Mutating a nanobody against a deazaflavin-dependent oxidoreductase

The target is a deazaflavin-dependent oxidoreductase of the nitroreductase family from Actinoplanes, possibly a single domain of the full protein. Its site spans strands carrying Gln100, Ile102, Tyr129 and Asp131, helices carrying Leu76, Arg80 and Val106, and loops around Pro60, Gly98 and Arg110. The binder is a 113-residue nanobody. Residues are numbered sequentially along each chain, not by an antibody scheme. All structures and binding effects here are computed, not measured.

Target sequence: MSASERTHRHEAVRQFTKHVLNPAMRKVAGRRHWYAAALHHIGRTSGRAYLTPVVAEPVPGGFIIPMPYGTGVDWLGNLRAAGRGTIDLHGRRSTITGFQVIGPDVALPRVRPARRRVWRRLNVKEFLYADAVQDS

Starting nanobody: DVQLVESGGGLVQPGGSLRLSCAASESIFRRYSMAWYRQGPGEQRELVAVITSRGDAFYADSVKGRFTISRDNAKNMVYLLMSNLRPEDTAVYYCNRGLTSPWGQGTQVTVSS

Backbone model:
């Protein structure tokens, strides 16, 4: 990993920590007019319900969620164990499943240009694709 | 339990084509995105393509323009049409429903002159 890549990873973590993963965000994530989504997941050991603020970009078939802290985060482990979770975004609730870890070459072409530019500049290396469960 | 069976691999010359198939046993197949992954000798498994439940396709840069993922929900099948194959495409190819599904045996693709 180059020095430039390490610098961008640290910046991505810093930006997400500052603007997304903070105590106040738990109160507003998922609201109709707020940018951050609320990811609901069940603890794989505790059985308890947790809420984690995330950025979730709607795409055809589901959501793309950047993972600046890598794939070792507890919420991903919880989603993997349960096989599903729930996202609240802009006041709408979706059941999510079918989780795929994807790279920026797969993720970035599918997101809005403004968000693509931010995520590319921050050099986010891992993303989660999640199916939104369709009515049927 | 979901069972996924990959097939269609083989030995092919550079520039050749193959179509891989993935048969799923699960009756709710059409509700999930499906993906092809590959693993070359001594390499980590990498994503190749994703097809969403709605039929939208995503591709890794290394295969974009050469590979096409598709699905037939009536038959519970996913396909990977590989064109203009290169030696670096040599790998075991795996079909997968997502992080929560076990891996199948895969199907070997070998591109060699």
């Amino acid at each position: 990993m180059s020095a430039s890549e390490r610098t961008h990873r640290h910046e991505a973590v810093r930006q997400f920590t500052k603007h997304v993963l903070n105590p106040a965000m738990r109160k507003v994530a998922g609201r109709r007019h707020w940018y951050a989504a609320a990811l609901h997941h069940i603890g794989r050991t505790s059985g308890r319900a947790y809420l984690t603020p995330v950025v979730a970009e709607p795409v055809p078939g589901g959501f793309i969620i950047p993972m600046p802290y890598g794939t070792g985060v507890d919420w991903l482990g919880n989603l993997r164990a349960a096989g599903r979770g729930t996202i609240d975004l802009h006041g709408r609730r979706s059941t999510i499943t079918g989780f795929q870890v994807i790279g920026p070459d797969v993720a970035l072409p599918r997101v809005r240009p403004a968000r693509r530019r931010v995520w590319r500049r921050l050099n986010v290396k891992e993303f989660l694709y999640a199916d939104a469960v369709q009515d049927s | 339990d979901v069972q996924l069976v990959e097939s269609g691999g083989g030995l092919v010359q550079p520039g050749g084509s193959l179509r891989l198939s993935c048969a799923a046993s699960e009756s709710i197949f059409r509700r999930y995105s499906m993906a092809w992954y590959r693993q070359g000798p001594g390499e980590q498994r990498e994503l190749v393509a994703v097809i969403t439940s709605r039929g939208d396709a995503f591709y890794a840069d290394s295969v974009k323009g050469r590979f096409t993922i598709s699905r037939d929900n009536a038959k519970n099948m996913v396909y990977l049409l590989m064109s203009n194959l290169r030696p670096e495409d040599t790998a075991v190819y795996y079909c997968n429903r997502g992080l929560t599904s076990p891996w199948g045996q895969g199907t070997q693709v070998t591109v060699s002159s």

Each mutant is made from the working design, the best so far, and compared with it. Mutations always refer to the nanobody.

We begin with S53E in CDR2, where the serine only grazes the target's Asp131 and Gln134. Think of S53E as a large downgrade to predicted binding. No reliable complex emerges. A likely reason is that glutamate brings extra length and a negative charge close to the acidic Asp131.

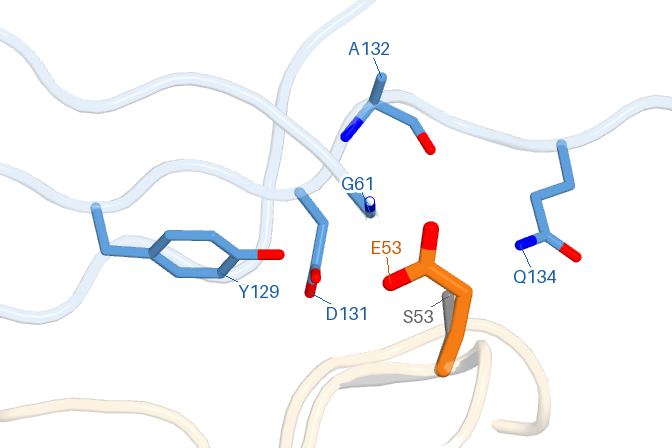
S53E overlaid on the earlier pose near the target's Tyr129, Asp131 and Gln134, with the old side chain gray, the new one orange and target residues blue. Each close-up shows one of several predicted models, with close polar atoms joined by dashes; the discussion ignores those that don't recur across predictions.

Next door, T52I replaces a threonine that rests against the target's Tyr129. This mutant is predicted to bind worse. Its position on the target is uncertain, so its contacts cannot be read. Isoleucine is larger than threonine, and there may be too little room for it.

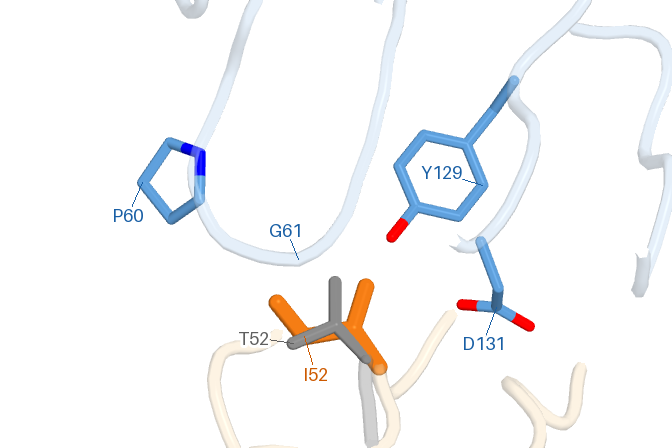
T52I with the target's Pro60, Gly61, Tyr129 and Asp131.

L99N alters a CDR3 leucine that lies against the target's Leu76, Arg80, Phe99 and Val101 and makes a backbone-to-backbone hydrogen bond with Phe99. The computed effect on binding is strongly unfavorable. The mutant finds no convincing placement. Asparagine is similar in size but polar, and probably makes a poor partner for this largely hydrophobic patch.

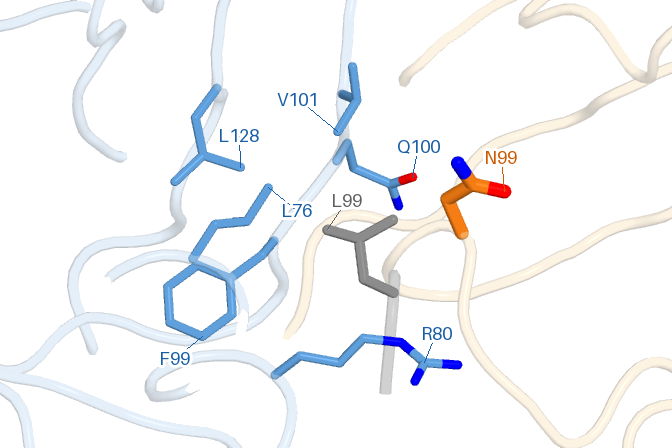
L99N overlaid on the earlier pose among the target's Leu76, Arg80, Phe99 and Val101.

F58M exchanges a CDR2 phenylalanine that contacts the target's Val106, Arg110 and Tyr129. Predicted affinity goes up, and the mutant becomes the working design. Methionine touches the same residues, so the contacts alone do not explain the gain. Its flexible, nonpolar chain may fit between them more comfortably than a rigid ring.

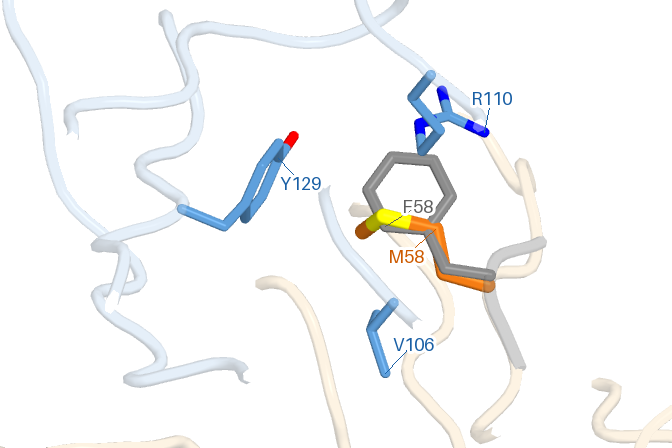
F58M with the target's Val106, Arg110 and Tyr129.

In D56W+M58D, the aspartate being replaced only brushes the target's Pro60, Gly61 and Arg110, while the methionine lies on Val106, Arg110 and Tyr129. Once these mutations are introduced, the nanobody is expected to be a much weaker binder. No dependable pose is found. Burying a charge at position 58 could be costly even with Arg110 nearby, but the bulky tryptophan may also be responsible.

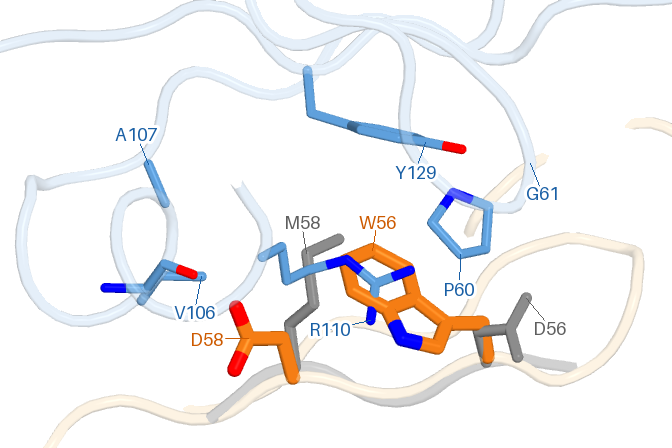
D56W+M58D overlaid on the earlier pose near the target's Pro60, Val106, Arg110 and Tyr129.

T52G removes the threonine side chain that meets the target's Tyr129. This counts as an upgrade to predicted binding and is carried forward. Glycine scarcely touches Tyr129 and Asp131, but contacts appear elsewhere. The nanobody's Tyr32 packs against the target's Gly98, its Ser33 hydrogen-bonds to Gln100, and its Arg54 hydrogen-bonds to the backbone of Ala132. Removing the side chain probably lets the surrounding loops settle onto the target.

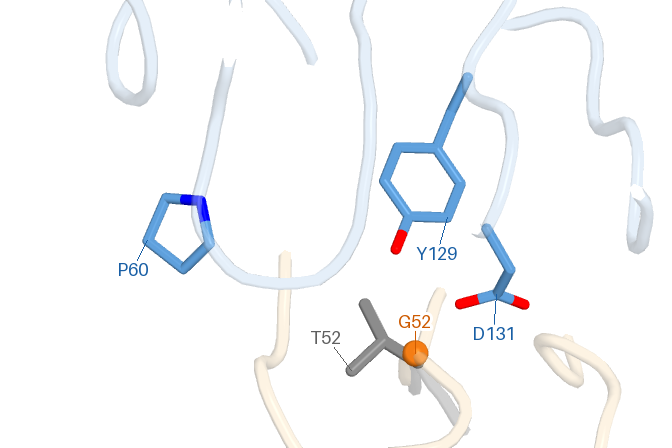
T52G with the target's Pro60, Tyr129 and Asp131.

N96P changes the base of CDR3, where the asparagine has only slight contact with the target's Gln100. The mutant is predicted to bind far worse. The proline makes no lasting contact with the target, and so small a loss hardly explains the result. Proline restricts the backbone and lacks an amide hydrogen, so it may distort the start of the loop.

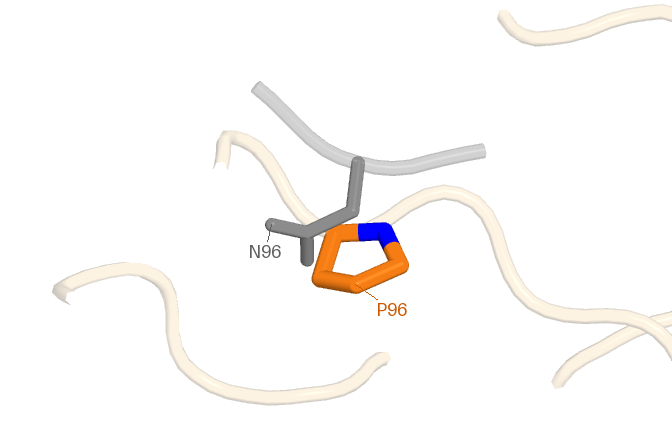
N96P, with no target residue near enough to be drawn.

Y32T+D56F combines a CDR1 mutation with one in CDR2. In the working design, Tyr32 lies against the target's Gly98 and Asp56 against its Pro60. The modelled effect on binding is favorable, and both mutations enter the working design. Thr32 only skims the target's Gly98 and Asp131, whereas Phe56 spreads across Val59, Pro60, Arg110 and Tyr129. The nanobody's Met58 also reaches Ile102, although its Leu99 loses the backbone bond to Phe99. Broader nonpolar packing is a plausible explanation, but neither mutation is tested alone, so neither can take the credit.

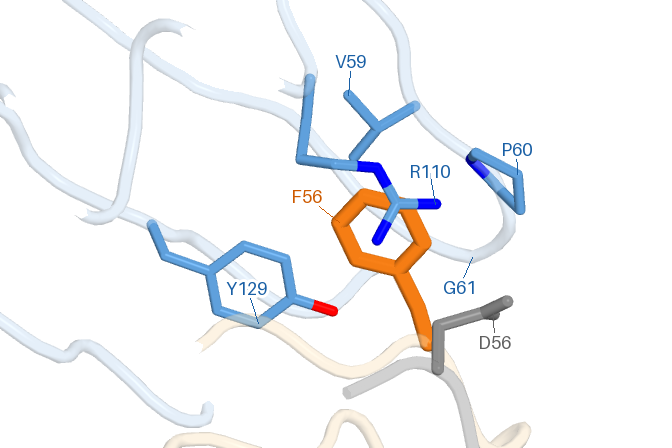
D56F with the target's Val59, Pro60, Arg110 and Tyr129.

L99Y returns to the CDR3 leucine, which now contacts the target's Leu76, Arg80 and Phe99 and hydrogen-bonds to Arg80 through its backbone. Predicted affinity is essentially flat, and the leucine stays. Tyrosine keeps only the packing against Arg80. Its ring may offer enough nonpolar surface to compensate, which asparagine could not.

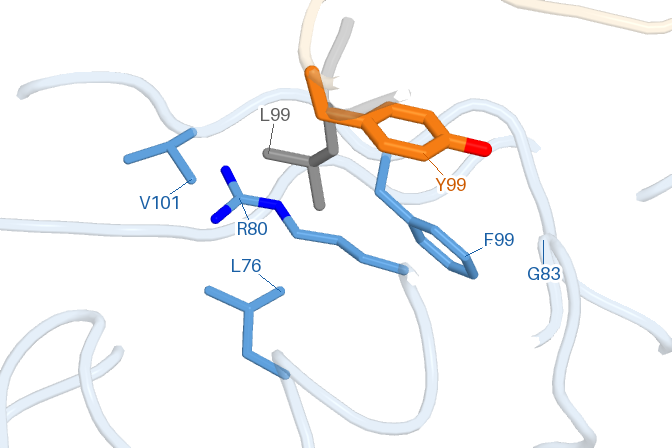
L99Y with the target's Leu76, Arg80, Phe99 and Val101.

R97H replaces a CDR3 arginine whose backbone hydrogen-bonds to the target's Gln100. With histidine in place, the nanobody is expected to bind neither more tightly nor more weakly, so the working design is unchanged. His97 hardly meets Gln100, and the nanobody's Leu99 loses contact with the target's Phe99. Apparently neither interaction is decisive here.

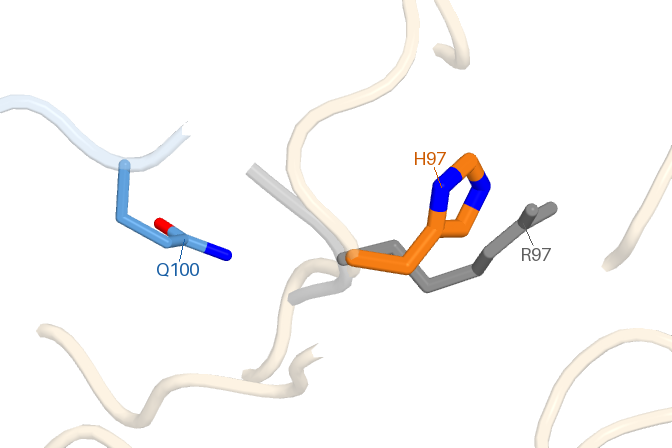
R97H with the target's Gln100.

G52F puts an aromatic ring on the glycine that sits just within reach of the target's Tyr129 and Asp131. In the prediction, this is a severe downgrade to binding. The mutant cannot be placed with confidence. As with isoleucine, crowding is the likely cause.

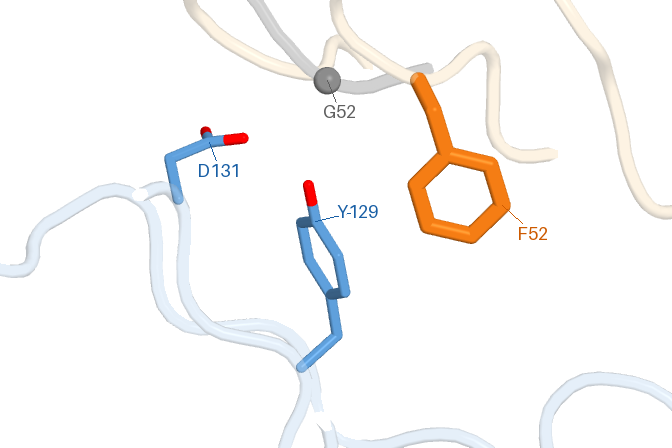
G52F with the target's Tyr129 and Asp131.

Y59D changes a CDR2 tyrosine that lightly brushes the target's Asp105 and Val106. The mutant is predicted to bind about equally well and is not kept. Aspartate makes the same marginal contacts, while the nanobody's Arg54 loses its packing against Gln134. Position 59 probably lies too far out for its chemistry to matter much.

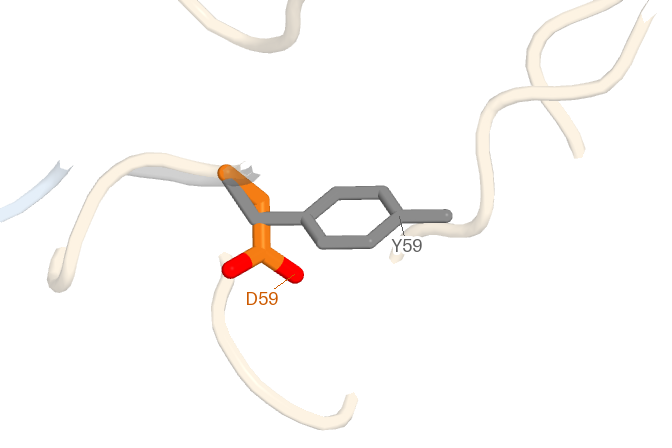
Y59D, with no target residue near enough to be drawn.

F56L trims the ring that covers the target's Val59, Pro60, Arg110 and Tyr129. The computed effect on binding is neutral, and phenylalanine is retained. Leucine keeps Val59, Pro60 and Arg110 but gives up Tyr129, and the nanobody's Arg54 again leaves Gln134. This patch seems to accept nonpolar surface without requiring an aromatic ring.

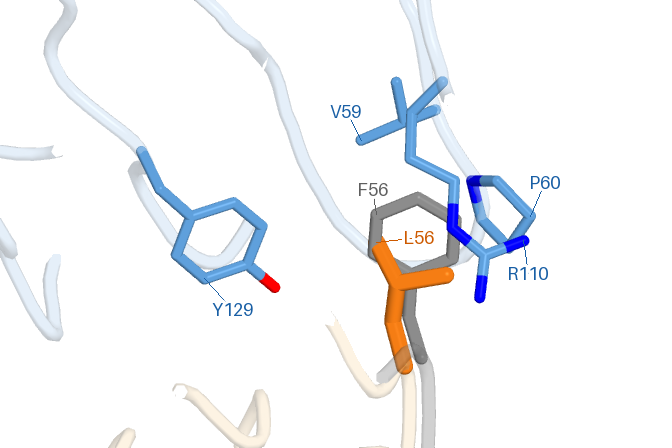
F56L with the target's Val59, Pro60, Arg110 and Tyr129.

S33N+M58K alters two well-connected residues. Ser33 hydrogen-bonds to the target's Gln100 and the backbone of Gly98, and packs against Gly98 and Tyr129. Met58 contacts Ile102, Val106, Arg110 and Tyr129. Predicted affinity falls sharply. No trustworthy complex is obtained. Asparagine may be too large for the serine's niche, and lysine would put a positive charge in a nonpolar patch beside Arg110. Either or both could be at fault.

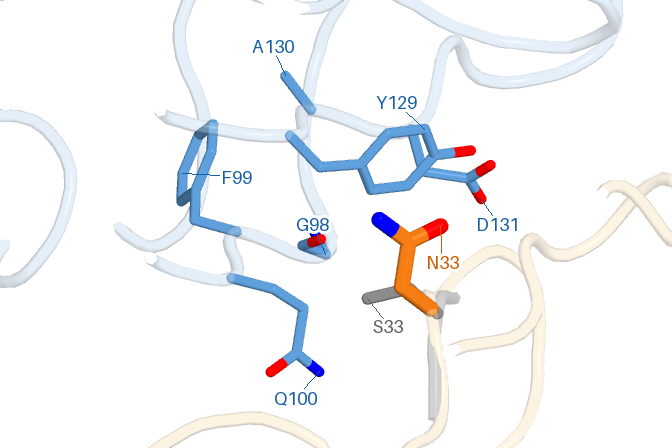
S33N overlaid on the earlier pose near the target's Gly98, Gln100, Tyr129 and Asp131.

G52D places an acidic group where glycine makes only faint contact with the target's Tyr129 and Asp131. With this mutation, the nanobody becomes a far weaker binder in the model. Asp52 forms a salt bridge with Arg110 and packs against Tyr129, but the pose shifts. The nanobody's Ser33 loses its packing on Gly98 and its hydrogen bond to Gln100, and the backbone of its Ser53 loses a hydrogen bond to Asp131. An attractive new interaction can apparently cost more than it gains when it displaces its neighbors.

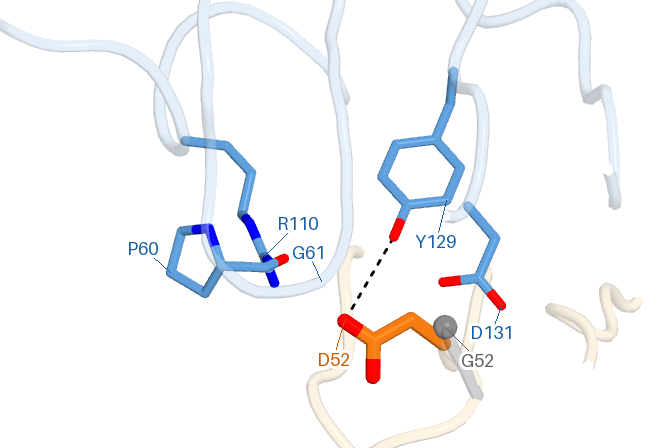
G52D with the target's Arg110, Tyr129 and Asp131.

M58L+T100A replaces the methionine lying on the target's Ile102, Val106, Arg110 and Tyr129, along with a CDR3 threonine that touches Arg80. Think of the pair as neutral for predicted binding, leaving the working design as it is. Leu58 keeps all but Ile102, and Ala100 still meets Arg80. The nanobody's Val50 gains contact with Tyr129, while its Arg54 loses Gln134. Both mutations seem tolerated, though opposing effects could cancel.

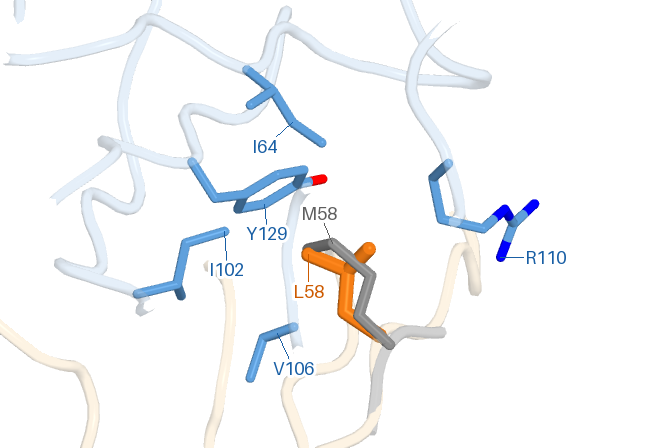
M58L with the target's Ile102, Val106, Arg110 and Tyr129.

The best design overall is Y32T+T52G+D56F+F58M. It is predicted to bind far better than the starting nanobody, and its interface is modelled with confidence.

Final nanobody: DVQLVESGGGLVQPGGSLRLSCAASESIFRRTSMAWYRQGPGEQRELVAVIGSRGFAMYADSVKGRFTISRDNAKNMVYLLMSNLRPEDTAVYYCNRGLTSPWGQGTQVTVSS

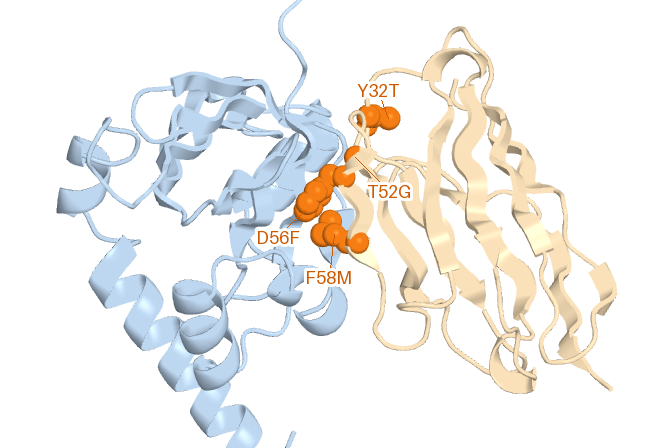
The final complex, with the target pale blue, the nanobody pale orange and the side chains that differ from the start as orange spheres.

The predictions favor nonpolar side chains on the target surface formed by Val59, Pro60, Ile102, Val106, Arg110 and Tyr129. Phenylalanine or leucine suits nanobody position 56, and methionine is preferred to phenylalanine at 58, where leucine also appears acceptable. The framework's Leu47 extends this packing. In CDR3, position 99 needs substantial nonpolar surface near the target's Arg80, supplied by leucine or tyrosine.

Between these patches, the predictions favor small residues: glycine at nanobody position 52 and the original serines at 33 and 53. The modelled hydrogen bonds worth preserving run from the nanobody's Ser33 to Gly98 and Gln100, from its Tyr37 to Gln100, and from the backbones of its Ser53 and Ala57 to Asp131 and Arg110, respectively. Positions 59 and 97 tolerate the substitutions tried. The predictions argue against bulk or an acidic group at 52, glutamate at 53, proline at 96 and asparagine at 99. Charge at 58 is also suspect, although it is tested only alongside other mutations.